The surface that this antibody Fv covers on PaREP2a, a protein from Pyrobaculum, is a patch of β-strands and their connecting loops. Tyrosine, isoleucine and phenylalanine side chains lie across the strands, with several lysines along one side.

The target sequence, possibly a single domain of the protein, is: MELPPGAKYKVYKTKKYTIYYLLDNVELKSEPERRIISGGHEFLYFGNTIVIRPIESSQAREAP

The starting design is: VH: QVQLVQSGAEVKKPGASVKVSCKASGYTFTGYWMHWVRQAPGQGLEWMGYIDPESGRTKYNEKFRGKATMTSDTSASTAYMELSSLRSDDTAVYYCARPIQFFGSLAYWGQGTTVTVSS VL: DIVMTQSPSTLSASVGDRVTITCKASQDVDEFLAWYQQKPGKAPKLLISDADTLESGVPSRFSGSGSGTEFTLTISSLQPDDFATYFCQQNKFLRSTFGQGTKLEIK

Predicted starting complex, target first:
Amino acid sequence: MELPPGAKYKVYKTKKYTIYYLLDNVELKSEPERRIISGGHEFLYFGNTIVIRPIESSQAREAP
Amino acid sequence: QVQLVQSGAEVKKPGASVKVSCKASGYTFTGYWMHWVRQAPGQGLEWMGYIDPESGRTKYNEKFRGKATMTSDTSASTAYMELSSLRSDDTAVYYCARPIQFFGSLAYWGQGTTVTVSS
Amino acid sequence: DIVMTQSPSTLSASVGDRVTITCKASQDVDEFLAWYQQKPGKAPKLLISDADTLESGVPSRFSGSGSGTEFTLTISSLQPDDFATYFCQQNKFLRSTFGQGTKLEIK
Repeated sequence: MELPPGAKYKVYKTKKYTIYYLLDNVELKSEPERRIISGGHEFLYFGNTIVIRPIESSQAREAP
Repeated sequence: QVQLVQSGAEVKKPGASVKVSCKASGYTFTGYWMHWVRQAPGQGLEWMGYIDPESGRTKYNEKFRGKATMTSDTSASTAYMELSSLRSDDTAVYYCARPIQFFGSLAYWGQGTTVTVSS
Repeated sequence: DIVMTQSPSTLSASVGDRVTITCKASQDVDEFLAWYQQKPGKAPKLLISDADTLESGVPSRFSGSGSGTEFTLTISSLQPDDFATYFCQQNKFLRSTFGQGTKLEIK
């Protein structure tokens, strides 16, 4: 899974996964294998890649 | 050298509020979330929530929603946790802790702040 | 919420023993599992991150294994400094829960 050019993110790697936490609103061109919503975030699985993005990134309050 | 230094012990009466501080140094404060963890006397560790200092976003363990309020002051590299309407069962040691990276395992811990609530 | 259950709750052992502590998650947490050591009056110390990654400065006698729902912390040859309380913690989904702890006592 490759993020679009110019996407802003933080990255974390484990032995199994590369994890991208998105800092801006980007369009993902692939369909995830799994999608989980938890703690106001989406967790999108693409093989050994997890993309995490806030559901409402403009809010300062706790997400559900 | 990452360091988290918390404010000193507090003794409060039921119904009062307390605000615990956690001053960070040795790293870019806004680059990492700050977690708060509670430990009542003789008990285990209990995750309370976190704040992202960059955005102000918070997430609370539902047990502490309405009890705890987490804030930060980026100009002072300091995170805060306020506990309201204190009860005797709020007596505990409260830790701030920073993840190993932007999230993940809690690699760095403050020394703890003892809050005692008694009549 | 994901419940983390440790076993045993208390473990008595002697210096030189091989010790194993188990942590079970109520749901799949992948490898997002940490182990901490805590001594009385002190903050917890991170030993293992991501199930099996030994943190810098932690003695090599400590190891972690597992993924999904079952994890173990092993001390291959117990030393006097290892008598403490041990906690597991999952941090999947950016929400965290700790196990109830395992107190490791001198026999």

All structures and effects on binding described here come from computation rather than experiment. Residues are numbered sequentially along each chain, not by an antibody convention. Each step modifies the current lead, the best design so far, which at first is the starting design.

Step 1 combines heavy-chain Q101D with light-chain N91G and F93K. Gln101 rests on target Tyr12, Asn91 has no lasting contact, and Phe93 covers target Ile36, Ser38 and Phe43. With these changes, the modelled complex seems more loosely bound, and the lead stays. No reliable pose emerges. A lysine facing a largely nonpolar patch is a plausible cost, but the three effects cannot be separated.

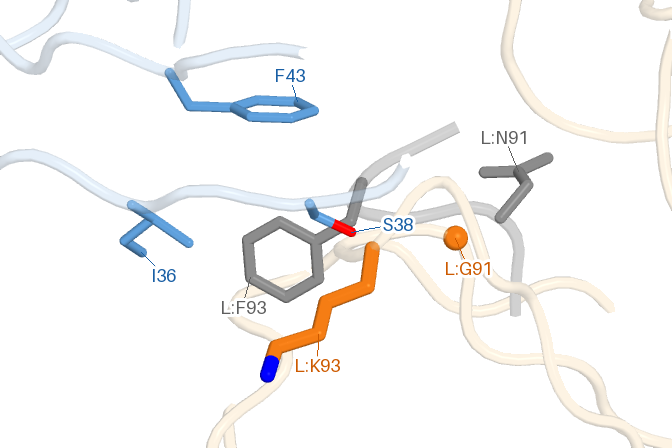
Light-chain F93K and N91G with target Ile36, Ser38 and Phe43, showing old side chains in gray, new ones in orange and target residues in blue. Here and below, any dashes link polar atoms that lie close in one sampled model; the text follows the consensus of the predictions, so the two can differ.

Step 2 joins heavy-chain G31L to light-chain F93Y and L94I. The Gly31 backbone hydrogen-bonds to target Lys10, Phe93 covers the target's Ile36 patch, and Leu94 lies against target Tyr21, His41 and Phe43. The net prediction is poorer binding, and none is kept. The backbone bond survives, but Tyr93 loses target Phe43, and Ile94 trades target Tyr21 for Gly39. The bond from light-chain Asp30 to target Tyr45 also disappears. Disturbed light-chain packing may be responsible.

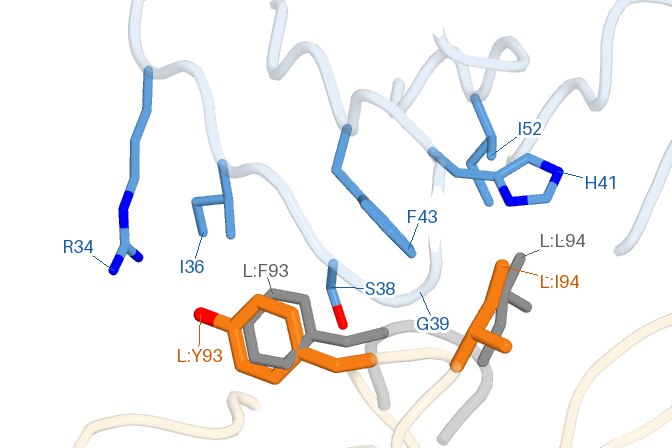
Light-chain L94I and F93Y with target Ile36, Ser38, Gly39, His41 and Phe43.

Step 3 makes light-chain D30S, replacing an aspartate that leans on target Tyr17 and hydrogen-bonds to target Tyr45. The change is predicted to be neutral for binding and is not adopted. Serine holds no persistent contact, while light-chain Phe32 shifts from target Ile50 to Tyr17, perhaps compensating.

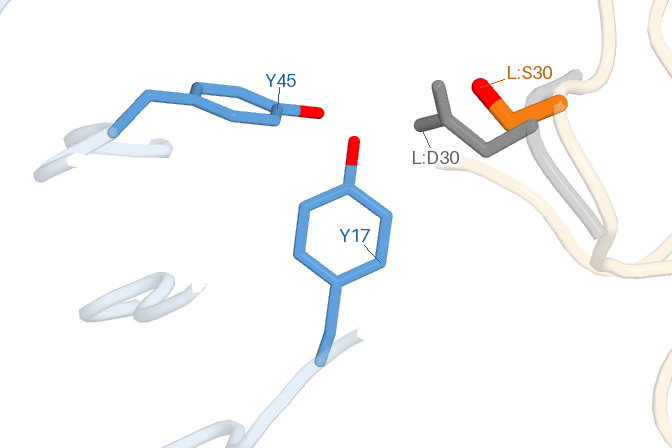
Light-chain D30S with target Tyr17 and Tyr45.

Step 4 couples light-chain D30S with heavy-chain W33V and Q101T. All three original residues touch target tyrosines: Asp30 meets Tyr17 and Tyr45, Trp33 meets Tyr21, and Gln101 meets Tyr12. Next to the current lead, the variant is expected to bind worse, and it is dropped. Its placement is too uncertain to show contacts, though trimming three contacting side chains at once may remove too much surface.

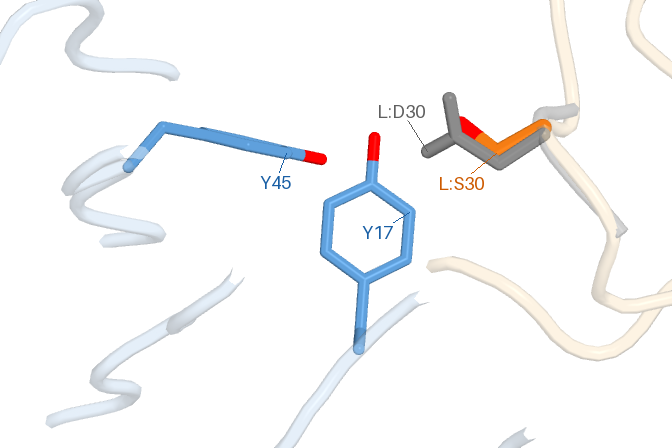
Light-chain D30S, one of this step's changes, beside target Tyr17 and Tyr45.

Step 5 tries light-chain D30M at the same aspartate, next to target Tyr17 and Tyr45. In the calculation, the binder performs like the current lead, which stays. Methionine lies against both rings, so nonpolar contact may substitute for the hydrogen bond.

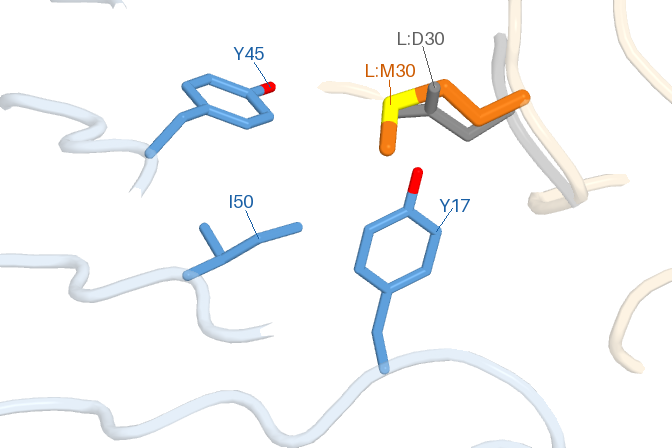
Light-chain D30M with target Tyr17, Tyr45 and Ile50.

Step 6 brings together heavy-chain S55I and light-chain F32Y and L94F. Ser55 grazes target Ala60, Phe32 sits on target Ile19 and Ile50, and Leu94 meets target Tyr21, His41 and Phe43. The variant is predicted to associate less readily than the current lead and is set aside. It settles into no dependable pose. The larger light-chain residues might crowd sites that are already filled.

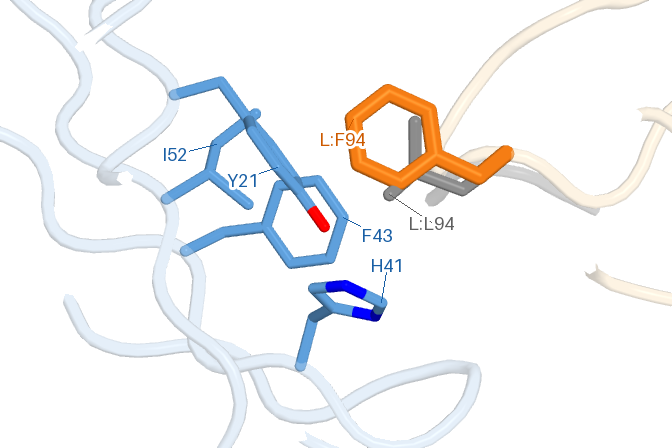
Light-chain L94F with target Tyr21, His41, Phe43 and Ile52.

Step 7 makes heavy-chain R57L, where arginine brushes target Tyr21, His41 and several residues from Pro54 to Ala63. With R57L, the modelled complex seems just as tightly bound, and the lead is unchanged. Leucine only skims target Tyr21. Elsewhere, salt bridges form to target Lys10 and Arg34 while some packing is lost, so gains and losses may cancel.

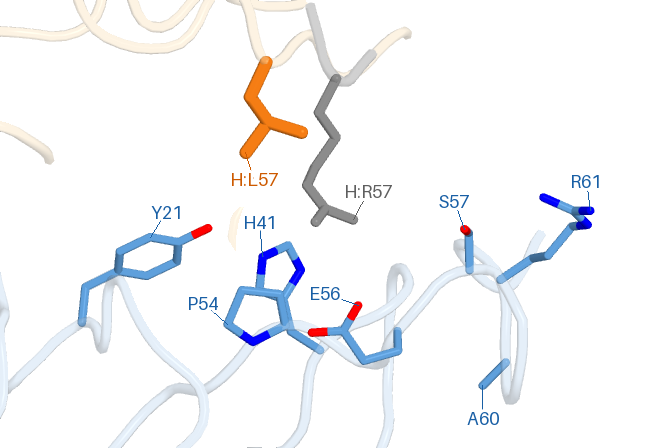
Heavy-chain R57L with target Tyr21, His41, Pro54 and nearby residues.

Step 8 makes heavy-chain G56F at a glycine just within reach of target Ala60. On balance, predicted binding is unaffected, and glycine stays. The ring merely grazes target Arg61, which suggests that there is room here but little to grip.

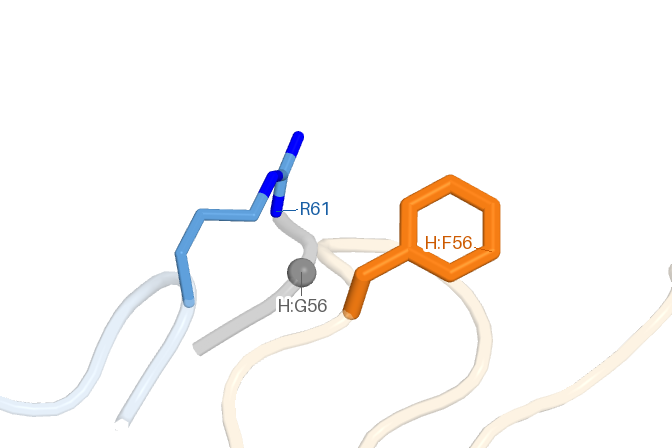
Heavy-chain G56F with target Arg61.

Step 9 makes heavy-chain F102W, enlarging a ring that lies across target Lys10, Val11, Tyr12 and Tyr21. The change is computed to be neutral and is not retained. Tryptophan still covers target Lys10, Tyr12 and Tyr21, and it hydrogen-bonds to the Val11 backbone in place of packing there. The site appears to accept either aromatic.

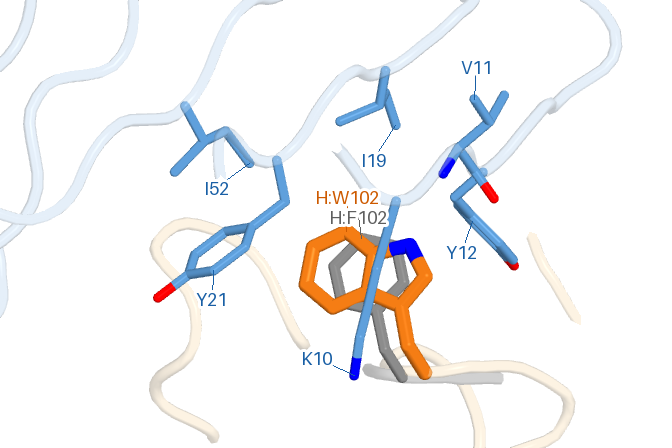
Heavy-chain F102W with target Lys10, Val11, Tyr12 and Tyr21.

Step 10 makes heavy-chain G31D, at the glycine whose backbone bonds to target Lys10. Beside the current lead, the variant is predicted to bind equally well, so the lead stands. Aspartate makes only glancing contact with the lysine, and the backbone bond is lost, while light-chain Asp30 gains a salt bridge to target Arg34. Placing an acid near a lysine does not guarantee that they pair.

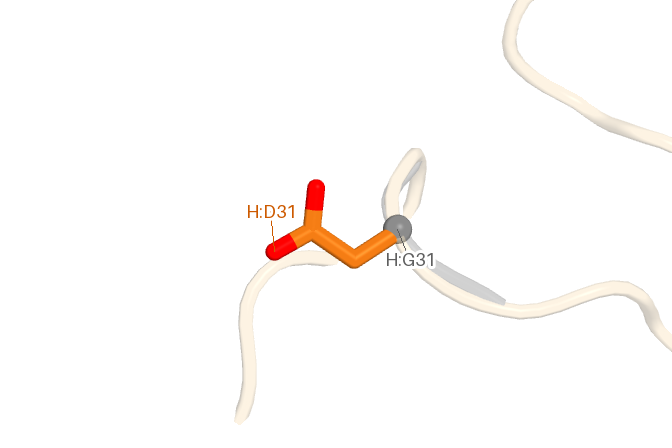
Heavy-chain G31D, with the previous binder superimposed on the new pose and no target residue near enough to draw.

Step 11 makes light-chain E31D, shortening a glutamate that hydrogen-bonds to target Thr14 and rests against Thr14 and Tyr17. In the prediction, this binder outperforms the current lead and takes its place. Asp31 itself only brushes target Thr14, Lys16 and Tyr17. The gains lie elsewhere: heavy-chain Asp52 forms a salt bridge with target Lys10, heavy-chain Gln101 bonds to the backbone of target Lys13, and light-chain Phe32 reaches target Tyr17. The shorter side chain may let the whole Fv seat better while keeping a negative charge near a lysine-rich loop.

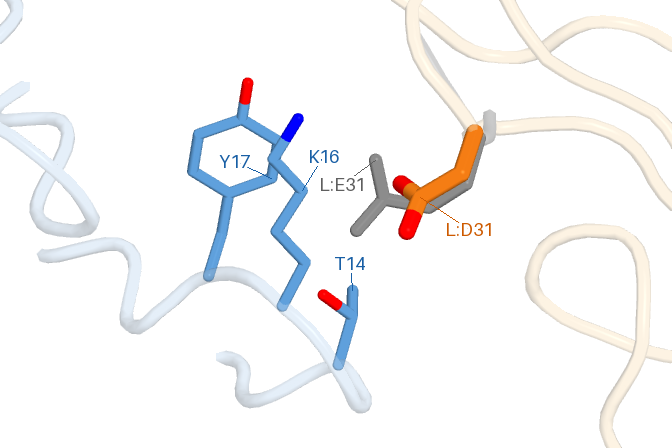
Light-chain E31D with target Thr14, Lys16 and Tyr17.

Step 12 adds heavy-chain M34I and S55I and light-chain D30S. Met34 and Ser55 have no stable contact in this lead, whereas Asp30 still engages target Tyr17 and Tyr45. With these changes, the computed complex seems more loosely bound, and they are discarded. None of the new residues holds on to the target, and light-chain Phe32 loses target Ile50. The missing aspartate contacts are a possible cause.

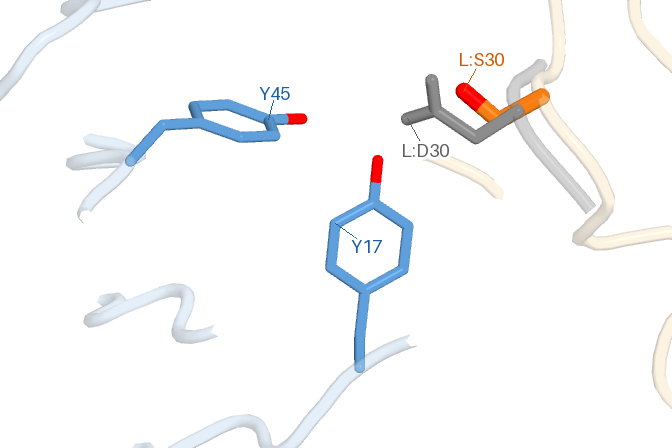
Light-chain D30S, from this step's combination, with target Tyr17 and Tyr45.

Step 13 makes light-chain D30S alone, again replacing the partner of target Tyr17 and Tyr45. The predicted result is poorer binding, so aspartate stays. Serine scarcely reaches target Tyr17, heavy-chain Lys59 loses its bond to the backbone of target Gly39, and light-chain Phe32 leaves target Thr14. The same change is neutral in step 3, when light-chain position 31 is glutamate. Shortening that neighbour seems to leave the loop more dependent on Asp30.

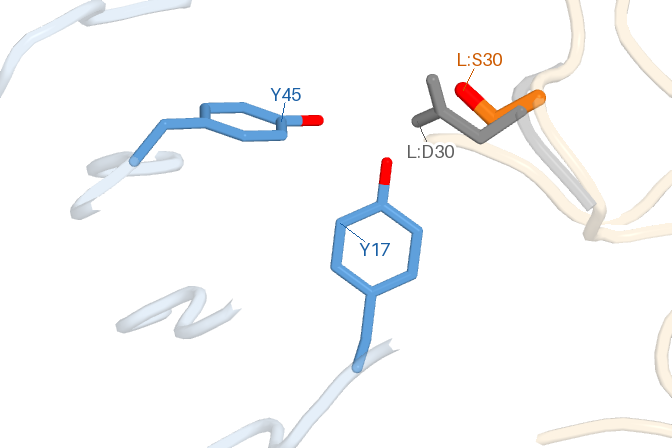
Light-chain D30S beside target Tyr17 and Tyr45.

Step 14 combines heavy-chain W33F and S55I with light-chain K92L. Trp33 rests on target Tyr21, Ser55 has no regular partner, and Lys92 sits near the like charge of target Arg34. The combination is predicted to be favorable for binding and becomes the current lead. Phe33 keeps the contact with target Tyr21, Ile55 grazes target Tyr21 and Leu23, and Leu92 makes no lasting contact. Heavy-chain Arg57 now hydrogen-bonds to target Tyr21, and light-chain Asp30 exchanges its bond to target Tyr45 for one to Tyr17 and a salt bridge with Lys16. Relief of charge repulsion and a better fit around target Tyr21 may both contribute, but no single change can take the credit.

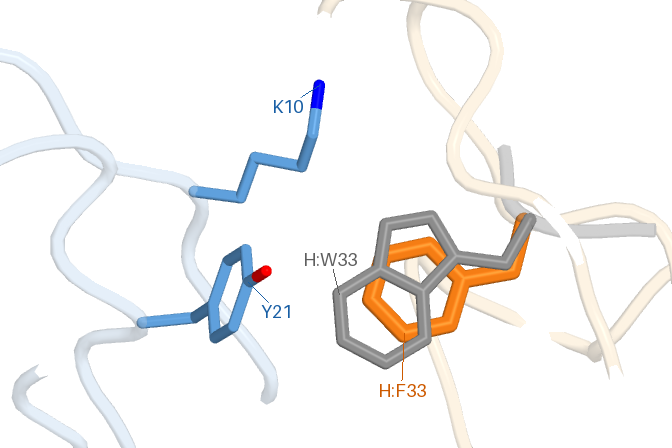
Heavy-chain W33F with target Lys10 and Tyr21.

Step 15 makes heavy-chain T30Y, Q101G and F102W. The Thr30 backbone bonds to target Lys10, Gln101 touches target Tyr12 and bonds to the Lys13 backbone, and Phe102 spans target Lys10, Val11, Tyr12 and Tyr21. Next to the current lead, the variant is predicted to bind far worse and is rejected. Tyr30 keeps the backbone bond and Trp102 adds target Ile19 and Ile52, but Gly101 loses its hydrogen bond and hardly meets target Tyr12. Since F102W is neutral in an earlier background, suspicion falls on the glycine, which may also loosen the loop, although it is not tested alone.

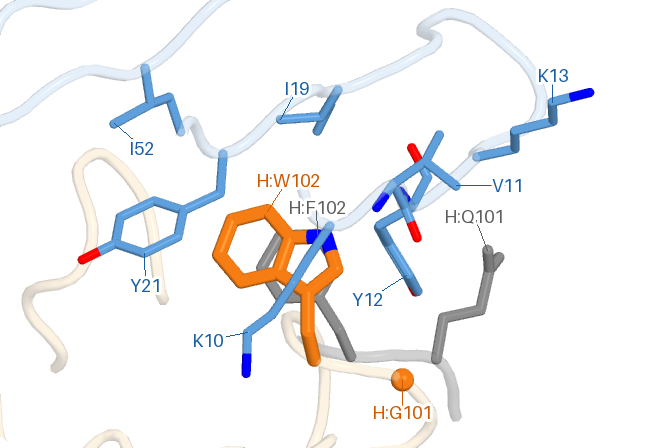
Heavy-chain F102W and Q101G with target Lys10 to Lys13, Ile19, Tyr21 and Ile52.

Step 16 joins heavy-chain F102Q and F103Y to light-chain D30S. Phe102 covers target Lys10 to Tyr12 and Tyr21, Phe103 skims target Tyr12, and Asp30 engages target Lys16 and Tyr17. As modelled, the binder underperforms the current lead, which stays. Gln102 bonds to the backbone of target Val11 but loses both tyrosines, Tyr103 settles on target Tyr12 and Ile19, and Ser30 has no steady partner. The new contacts probably fail to repay the loss of an aromatic ring and a salt bridge.

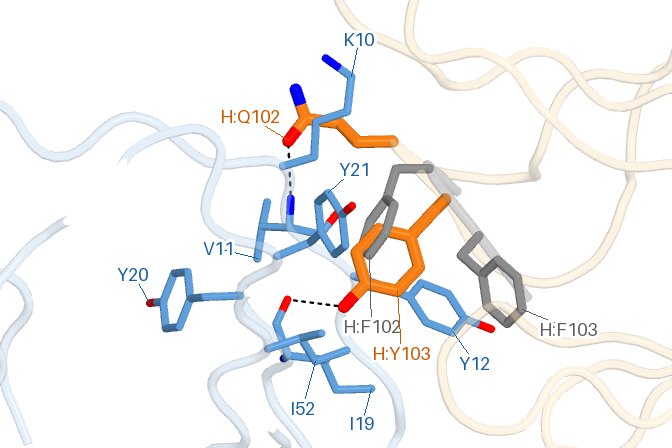
Heavy-chain F102Q and F103Y with target Lys10, Val11, Tyr12, Ile19 and Tyr21.

Step 17 combines heavy-chain F33V and L106I with light-chain R95L. Of the original residues, only Phe33 has a consistent contact, with target Tyr21. The variant is expected to associate as readily as the current lead and is not carried forward. Val33 loses that contact, Ile106 makes none, and Leu95 grazes target Ser38. Heavy-chain Arg57 now lies on target Tyr21 and bonds to the Leu23 backbone, perhaps standing in for the missing ring.

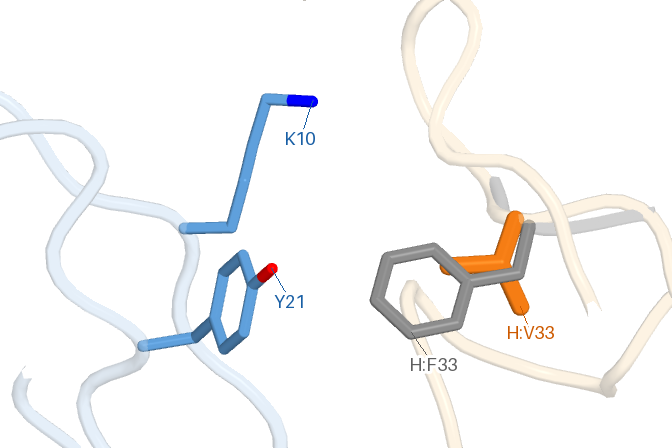
Heavy-chain F33V with target Lys10 and Tyr21.

Step 18 makes heavy-chain I55L and G56A with light-chain F93Y. Ile55 brushes target Tyr21 and Leu23, Gly56 has no lasting contact, and Phe93 covers target Ile36, Ser38 and Phe43. With these changes, the modelled complex seems just as tightly bound, and the lead remains. Leu55 sits more firmly on the same partners, Ala56 just reaches target Ala60, and Tyr93 preserves the phenylalanine's contacts. These conservative replacements appear to be tolerated without net benefit.

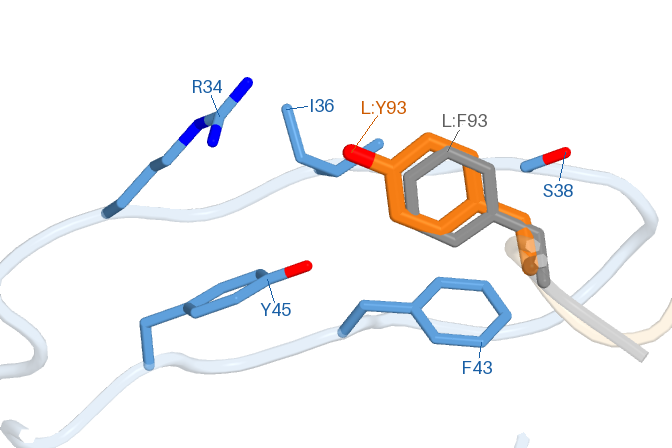
Light-chain F93Y with target Ile36, Ser38, Phe43 and nearby residues.

The best design overall is the lead from step 14, carrying heavy-chain W33F and S55I and light-chain E31D and K92L. It is predicted to bind far better than the starting design, and its modelled interface is of moderate confidence.

Its sequence is: VH: QVQLVQSGAEVKKPGASVKVSCKASGYTFTGYFMHWVRQAPGQGLEWMGYIDPEIGRTKYNEKFRGKATMTSDTSASTAYMELSSLRSDDTAVYYCARPIQFFGSLAYWGQGTTVTVSS VL: DIVMTQSPSTLSASVGDRVTITCKASQDVDDFLAWYQQKPGKAPKLLISDADTLESGVPSRFSGSGSGTEFTLTISSLQPDDFATYFCQQNLFLRSTFGQGTKLEIK

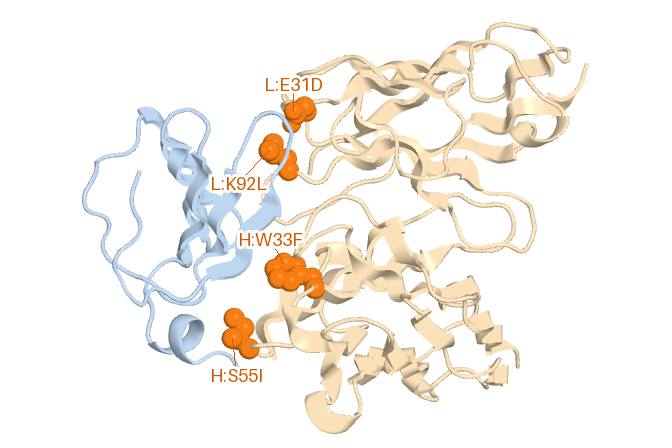
The whole final complex, with the target in pale blue, the binder in pale orange and the side chains that differ from the start as orange spheres.

On this target, the predictions favor aromatic and aliphatic side chains over the strands. Heavy-chain position 102 suits phenylalanine or tryptophan against target Tyr12 and Tyr21, beside a Gln101 that reaches the backbone of target Lys13. In the light chain, Phe32 covers target Tyr17 and Ile19, an aromatic at 93 covers Ile36 and Phe43, and Leu94 fits among Tyr21, His41, Phe43 and Ile52. Heavy-chain positions 33 and 55 to 57 appear more permissive.

Around this core, the predictions favor acids facing the target's lysines: heavy-chain Asp52 and Glu54 for Lys10, light-chain Asp52 for Lys15, and light-chain Asp30 for Lys16, with the shorter aspartate at light-chain 31. The clearest thing to avoid is serine at light-chain 30 once Asp31 is present. On the weaker evidence of combined changes, the predictions also argue against lysine at light-chain 92 or 93, reshaping light-chain Leu94, replacing heavy-chain Gln101, and removing the ring at heavy-chain 102.